The target is a rhodanese-like domain-containing protein from Paenibacillus. Its site combines strands, loops and parts of helices, with hydrophobic side chains lying among charged ones.

Target sequence: MNWWIELGALVSLFLIMSRIWQMRPVAGLTYVTPTAVCEFVQMDPAVKLIDIRDPVDYMECHLEGSTSIYVGRLPYVWRKELSVLDSVVILGSSAREVRKAARILKRRGFVKLYAVRAYRCQPCAGEATC

Starting nanobody: QVQLVESGGGLVQAGGSLRLSCTASGRTSSIAAMAWFRQAPGKEREFLATVYWSDGSAYYMDSVKGRFTISRDKGKNTVYLQMDSLKPEDTAVYYCTAISPSPFSDYYWGQGTQVTVSS

Nothing here is measured in a lab: every structure and outcome is a computed prediction. Numbering is sequential along each chain, rather than following an antibody scheme.

At the start, the nanobody's framework residues Phe37, Phe47, Met61 and Trp109 together cover target Leu85, Gly109 and Val111. Its CDR2 loop meets target Ala27, Gly28 and Lys106, while CDR3 forms backbone hydrogen bonds with target Ser87, Lys112 and Tyr114. Every substitution is made in the best nanobody so far, called the parent sequence.

## Design 1: positions 99 and 102

If I introduce methionine in place of Ile99 and glutamate in place of Ser102, does predicted binding go down? Yes, it drops.

Ile99 rests against target Val111, and Ser102 makes a backbone hydrogen bond to target Tyr114. Longer side chains may fit this stretch poorly, but the variant has no reliable pose to show which substitution matters.

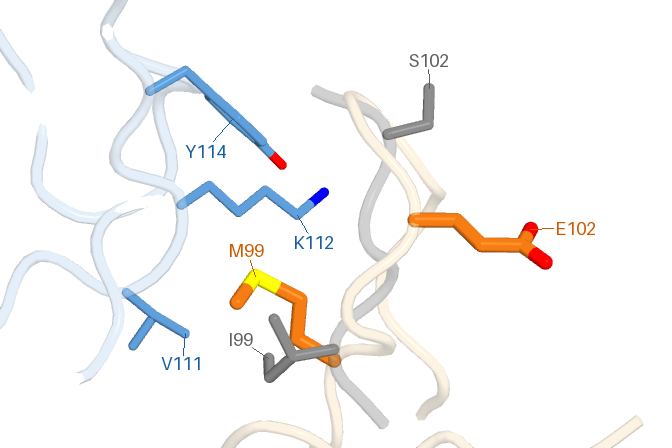
Methionine in place of Ile99 and glutamate in place of Ser102 near target Val111, Lys112 and Tyr114, with old side chains gray, new ones orange and target residues blue. Only one of the repeated predictions is pictured each time, with dashes for its possible hydrogen bonds; a bond that most other predictions lack is treated as absent in the text.

## Design 2: positions 101 and 107

With serine in place of Pro101 and glycine in place of Tyr107, would the nanobody lose grip? Yes, its predicted grip loosens greatly.

Pro101 only grazes the target, whereas Tyr107 lies against target Leu85 and Lys112. The variant cannot be placed confidently. Losing the aromatic ring and making the loop more flexible could both contribute.

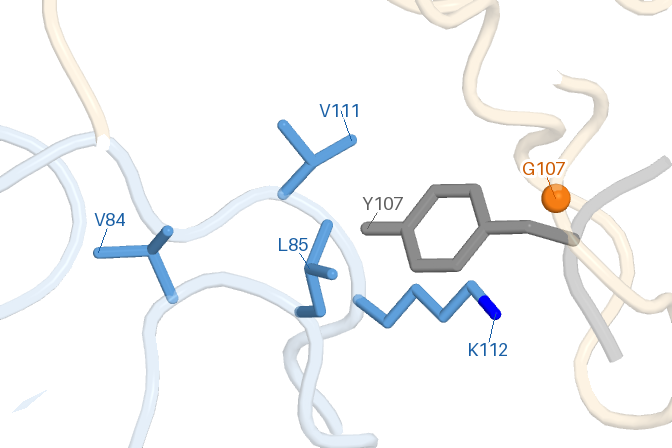
Glycine in place of Tyr107, beside target Leu85, Val111 and Lys112.

## Design 3: position 52

Assuming a design with arginine in place of Tyr52 were built, would it beat the parent sequence? Probably not; it is predicted to fall far short.

Tyr52 sits against target Ala27 and Gly28, small loop residues that leave backbone accessible to a flat ring. No dependable pose emerges for arginine, whose positive charge may be unwelcome near target Lys106.

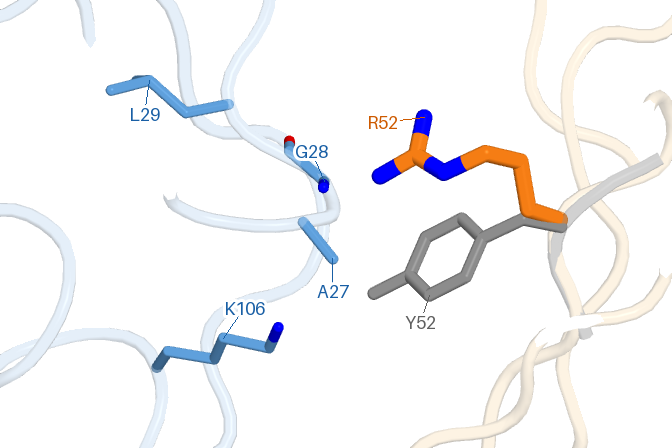
Arginine in place of Tyr52, overlaid on the parent pose near target Ala27, Gly28 and Lys106.

## Design 4: positions 52 and 59

Assume leucine in place of Tyr52 and arginine in place of Tyr59. Is binding predicted to drop? Yes, sharply.

Two CDR2 rings disappear: Tyr52 from target Ala27 and Gly28, and Tyr59 from target Lys106, which it both touches and hydrogen-bonds at the backbone. The new arrangement is uncertain, though lost packing and repulsion between arginine and that lysine are plausible costs.

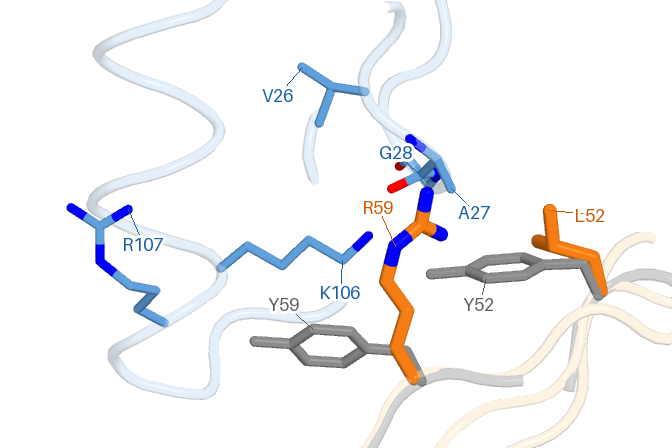
Leucine in place of Tyr52 and arginine in place of Tyr59, overlaid on the parent pose near target Ala27, Gly28, Lys106 and Arg107.

## Design 5: positions 100 and 104

Which direction does predicted binding move with tyrosine in place of Ser100 and aspartate in place of Phe104? Steeply downward.

Ser100 makes a backbone hydrogen bond to target Tyr114, and Phe104 nestles against target Phe40 and Val47. A short acid may suit that hydrophobic patch poorly, especially with target Asp44 nearby. With paired substitutions and no trustworthy pose, this design alone cannot assign blame.

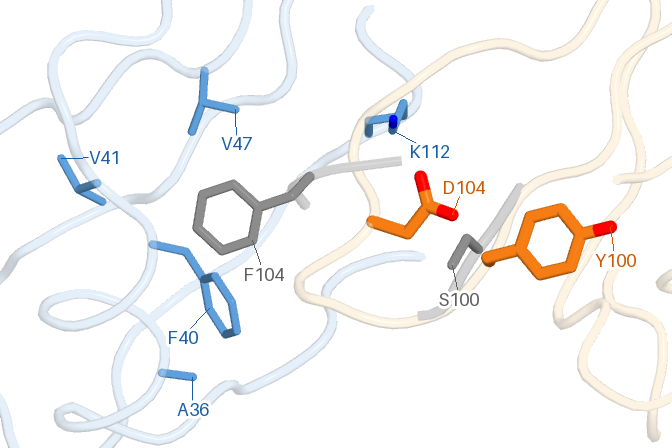
Tyrosine in place of Ser100 and aspartate in place of Phe104, overlaid on the parent pose near target Phe40, Val47 and Lys112.

## Design 6: positions 59 and 104

Would a design with tryptophan in place of Tyr59 and lysine in place of Phe104 outcompete the parent sequence? Yes, the prediction is that it would, and both substitutions are carried forward.

Trp59 gives up tyrosine's hydrogen bond but spans target Lys106 and Arg107, whose long, positive side chains can suit a broad aromatic ring. Lys104 trades packing against target Phe40 and Val47 for backbone hydrogen bonds to target Ser87 and Lys112.

Its CDR3 neighbors adjust. Pro103 loses its bond to target Ser87 and gains contact with target Phe40, while Ser105 shifts its hydrogen bonding from target Lys112 to Asp44. Neither substitution can be credited alone from this comparison.

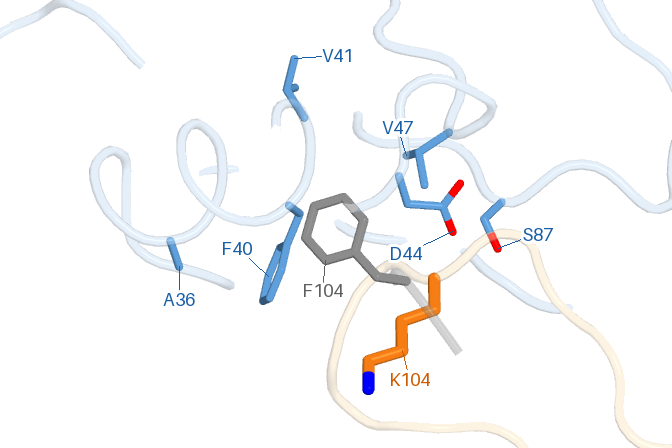
Lysine in place of Phe104, among target Phe40, Asp44, Val47 and Ser87.

## Design 7: positions 52 and 100

If I introduce tryptophan in place of Tyr52 and asparagine in place of Ser100, does predicted binding go down? Yes, a long way.

In the parent sequence, Tyr52 covers target Ala27 and Gly28, and Ser100 bonds to target Tyr114. Tryptophan may fit that target loop poorly, but no convincing complex is available to separate its effect from asparagine's.

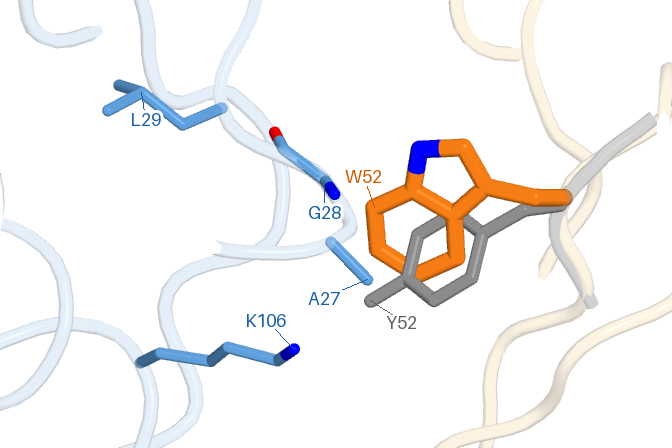
Tryptophan in place of Tyr52, overlaid on the parent pose near target Ala27, Gly28 and Lys106.

## Design 8: position 59

If a design with tyrosine in place of Trp59 were made, would it lose grip? Yes, its modelled grip is much looser.

Tyrosine still touches target Lys106 but no longer reaches target Arg107. Because Lys104 stays in the nanobody, this reversal isolates the value of Trp59 in that setting, probably through its wider ring covering both target side chains.

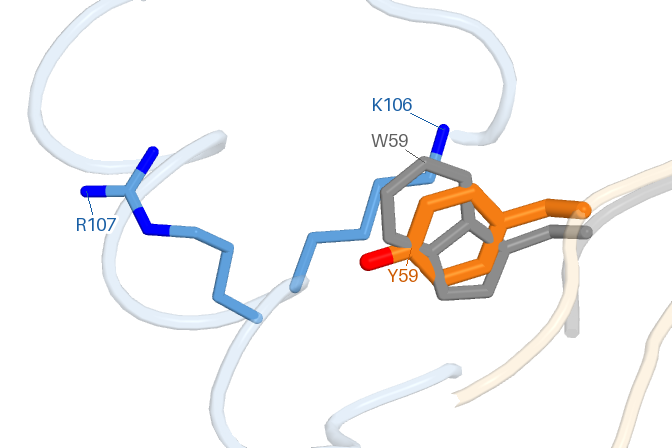
Tyrosine in place of Trp59, beside target Lys106 and Arg107.

## Design 9: positions 59 and 103

Built with phenylalanine in place of Trp59 and aspartate in place of Pro103, would the nanobody beat the parent sequence? Probably not; its computed binding is far weaker.

Phenylalanine offers target Lys106 and Arg107 a smaller ring. Aspartate brings charge to where proline tucks among target Val32, Phe40, Val89 and Tyr114. Either could be costly, and the variant's placement is unresolved.

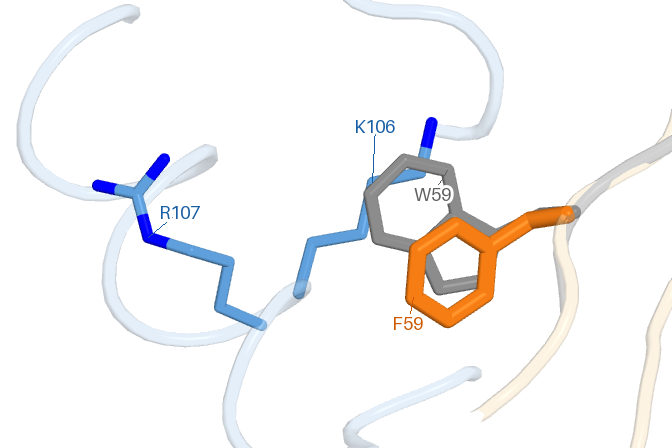
Phenylalanine in place of Trp59, overlaid on the parent pose beside target Lys106 and Arg107.

## Design 10: positions 59 and 103

Assume tyrosine in place of Trp59 and isoleucine in place of Pro103. Is binding predicted to drop? Yes, by a wide margin.

Isoleucine stays hydrophobic for the patch around target Val89 but lacks proline's backbone constraint. No reliable pose results. Since tyrosine at 59 is already very costly alone, this says little about isoleucine.

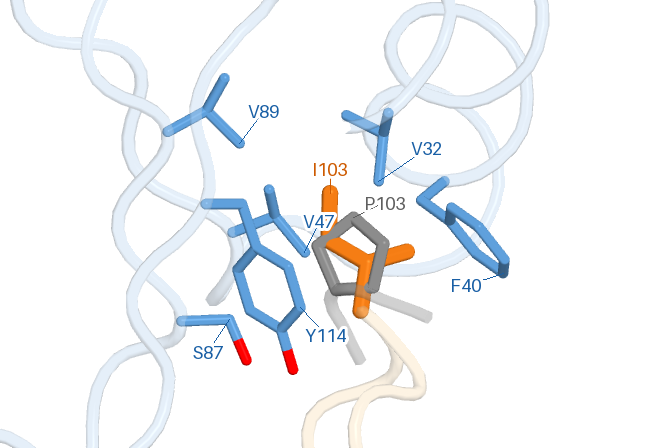
Isoleucine in place of Pro103, among target Val32, Phe40, Val89 and Tyr114.

## Design 11: positions 100 and 107

Which way does predicted binding move with leucine in place of Ser100 and serine in place of Tyr107? Far downward.

Ser100 bonds to target Tyr114 through backbone, while Tyr107 lies across target Leu85, Val111 and Lys112 and hydrogen-bonds to that leucine's backbone. Serine is probably too short to do the tyrosine's work, although the pose is uncertain and leucine at 100 may contribute.

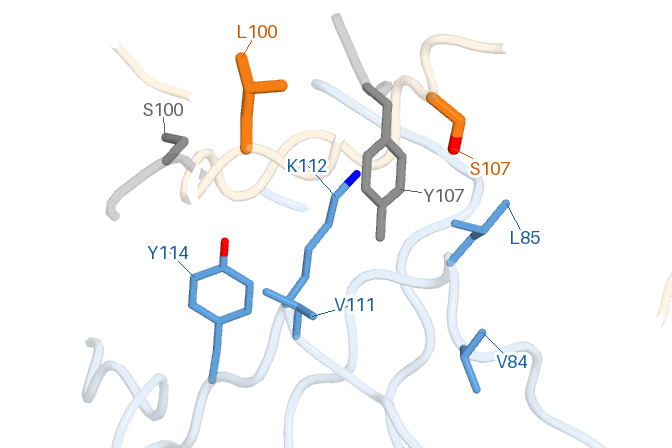
Leucine in place of Ser100 and serine in place of Tyr107, near target Leu85, Val111, Lys112 and Tyr114.

## Design 12: position 102

Would a design with alanine in place of Ser102 outcompete the parent sequence? No, it is expected to lose heavily.

Ser102 touches target Phe40 and makes a backbone hydrogen bond to target Tyr114. Alanine could in principle do both, so these contacts do not explain why the variant lacks a credible pose. Perhaps the serine hydroxyl helps shape CDR3.

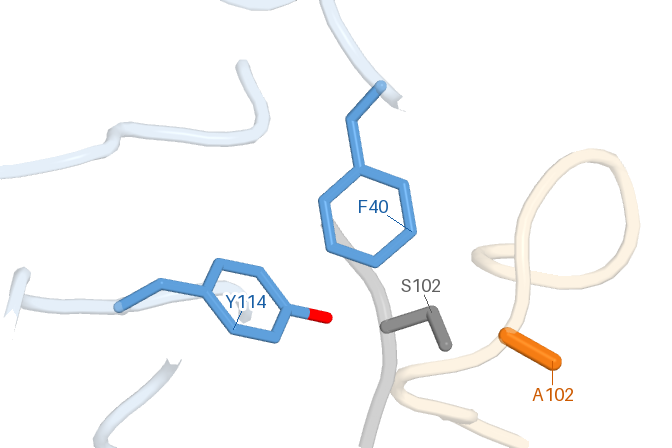
Alanine in place of Ser102, overlaid on the parent pose beside target Phe40 and Tyr114.

## Design 13: position 100

If I introduce tyrosine in place of Ser100, does predicted binding go down? No, it goes up, and Tyr100 joins the parent sequence.

The backbone hydrogen bond to target Tyr114 persists, and no new contact accounts for the gain. The result casts suspicion on aspartate at 104 in design 5, though the surrounding sequence differs there.

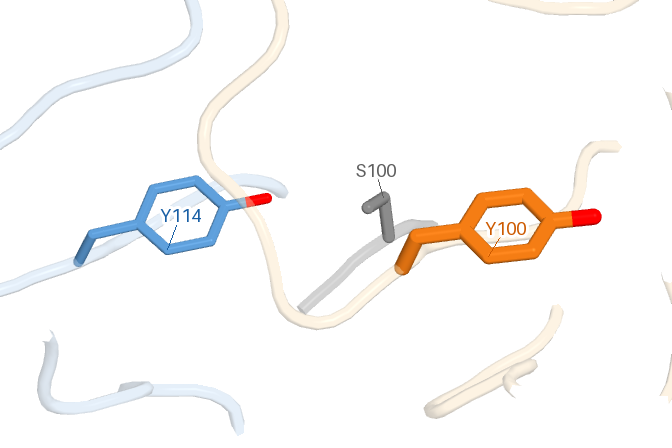
Tyrosine in place of Ser100, beside target Tyr114.

## Design 14: positions 52 and 107

With isoleucine in place of Tyr52 and glutamate in place of Tyr107, would the nanobody lose grip? Yes, its predicted grip loosens.

In the parent sequence, Tyr52 meets target Ala27, Gly28 and Lys106, and Tyr107 meets target Leu85, Val111 and Lys112. The variant docks differently: Ile52 touches target Leu13 and Ile16, while Glu107 contacts target Met23 and forms a salt bridge with target Arg99. These contacts apparently do not repay the loss of the original arrangement.

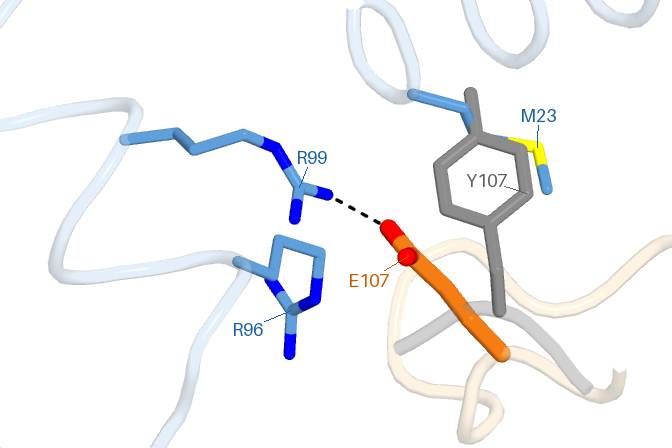
Glutamate in place of Tyr107 near target Met23, Arg96 and Arg99, with the parent nanobody overlaid on the variant's pose.

## Design 15: position 52

Assuming a design with phenylalanine in place of Tyr52 were built, would it beat the parent sequence? Probably not; predicted binding falls far short.

The ring still rests on target Ala27 and Gly28, but the hydrogen bonds to target Lys106 and the backbone of target Ala27 vanish with the hydroxyl. Nanobody Asp106 also comes close to the like-charged target Asp44. Ring packing alone therefore seems insufficient here.

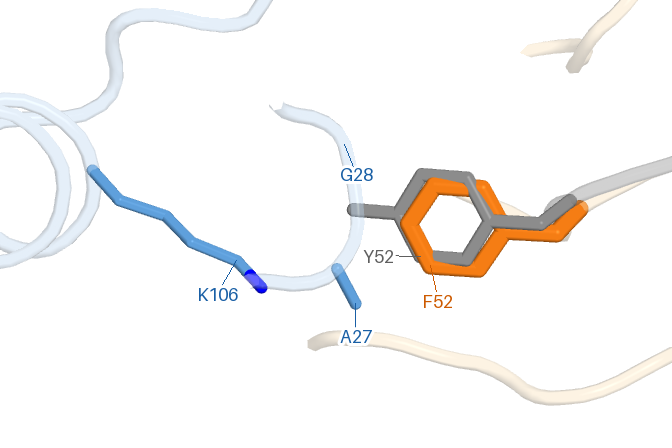
Phenylalanine in place of Tyr52, beside target Ala27, Gly28 and Lys106.

## Design 16: positions 100 and 105

Assume threonine in place of Tyr100 and lysine in place of Ser105. Is binding predicted to drop? Yes, severely.

Tyr100 bonds to target Tyr114, while Ser105 touches target Ala46 and hydrogen-bonds to target Asp44 through both backbone and side chain. Lysine may be too long for that close fit, despite its complementary charge. The pose is unresolved, and losing Tyr100 could also matter.

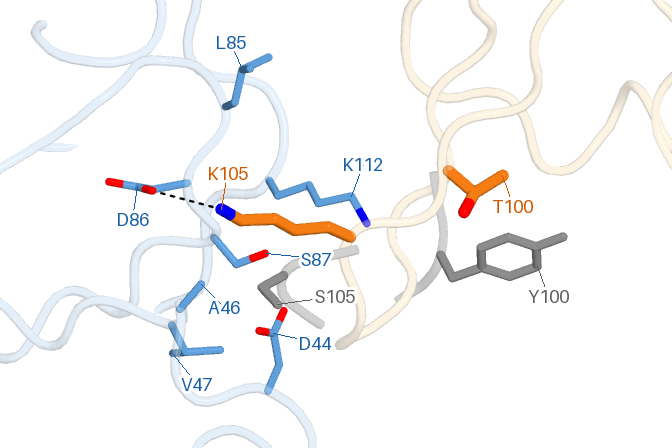
Threonine in place of Tyr100 and lysine in place of Ser105, near target Asp44, Ala46, Asp86 and Lys112.

## Design 17: position 105

Which direction does modelled binding move with arginine in place of Ser105? Sharply downward.

Arginine keeps contact with target Ala46 and gains a salt bridge to target Asp86, but loses the hydrogen bonds to target Asp44. Nanobody Pro103 regains its bond to target Ser87 while leaving target Val89, and nanobody Tyr107 loses its bond to target Leu85. The salt bridge seems not to compensate for disturbing the loop.

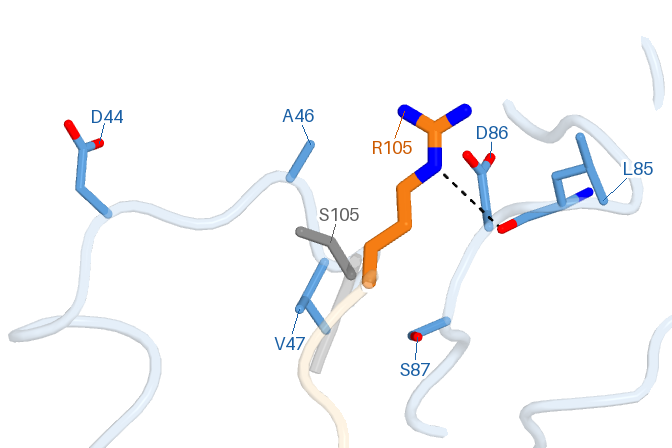
Arginine in place of Ser105, among target Asp44, Ala46 and Asp86.

## Design 18: positions 100 and 107

Would a design with isoleucine in place of Tyr100 and arginine in place of Tyr107 outcompete the parent sequence? No, it is predicted to lose by a large margin.

Isoleucine removes the favorable tyrosine beside target Tyr114. Arginine puts positive charge where a ring covers target Leu85, Val111 and the already positive Lys112. Both may hurt, and no dependable pose distinguishes them.

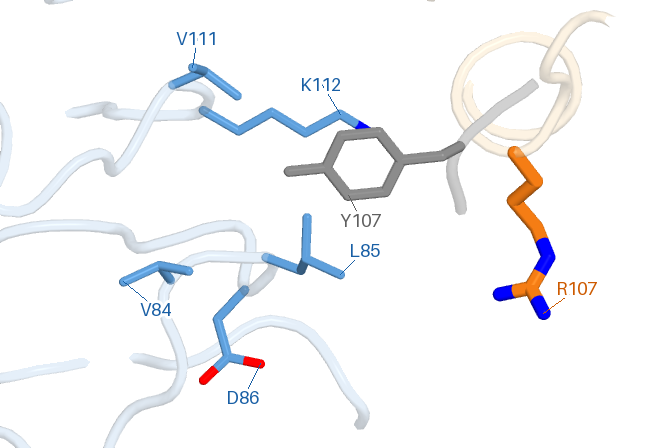
Arginine in place of Tyr107, overlaid on the parent pose near target Leu85, Val111 and Lys112.

## What the predictions favor

The best sequence is that of design 13: QVQLVESGGGLVQAGGSLRLSCTASGRTSSIAAMAWFRQAPGKEREFLATVYWSDGSAWYMDSVKGRFTISRDKGKNTVYLQMDSLKPEDTAVYYCTAIYPSPKSDYYWGQGTQVTVSS

It carries tryptophan in place of Tyr59, tyrosine in place of Ser100 and lysine in place of Phe104. Its predicted binding is far better than the starting nanobody's, with moderate confidence in the modelled interface.

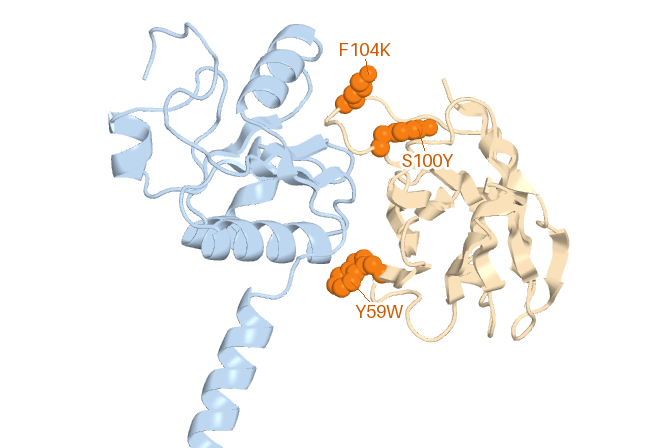
The final complex, with the target pale blue, the nanobody pale orange, and its Trp59, Tyr100 and Lys104 side chains as orange spheres.

In CDR2, the predictions favor two particular aromatics. Tyrosine at 52 supplies a ring for target Ala27 and Gly28 plus a hydroxyl for hydrogen bonding, and tryptophan at 59 spans target Lys106 and Arg107.

In CDR3, they favor backbone hydrogen bonding to target Ser87, Lys112 and Tyr114, with tyrosine at 100, serine at 102, serine at 105 facing target Asp44, and tyrosine at 107 over target Leu85 and Val111. Proline at 103 occupies a hydrophobic patch and lysine is accommodated at 104, though neither has its contribution isolated. Nanobody Phe37, Phe47, Met61 and Ile99 supply further hydrophobic packing, with the framework positions untested.

The predictions argue against removing the hydroxyl at 52 or 102, shrinking the ring at 59, and placing long, positive side chains at 105. On the weaker evidence of paired substitutions, they also discourage acids at 103 or 104 and small or charged residues at 107.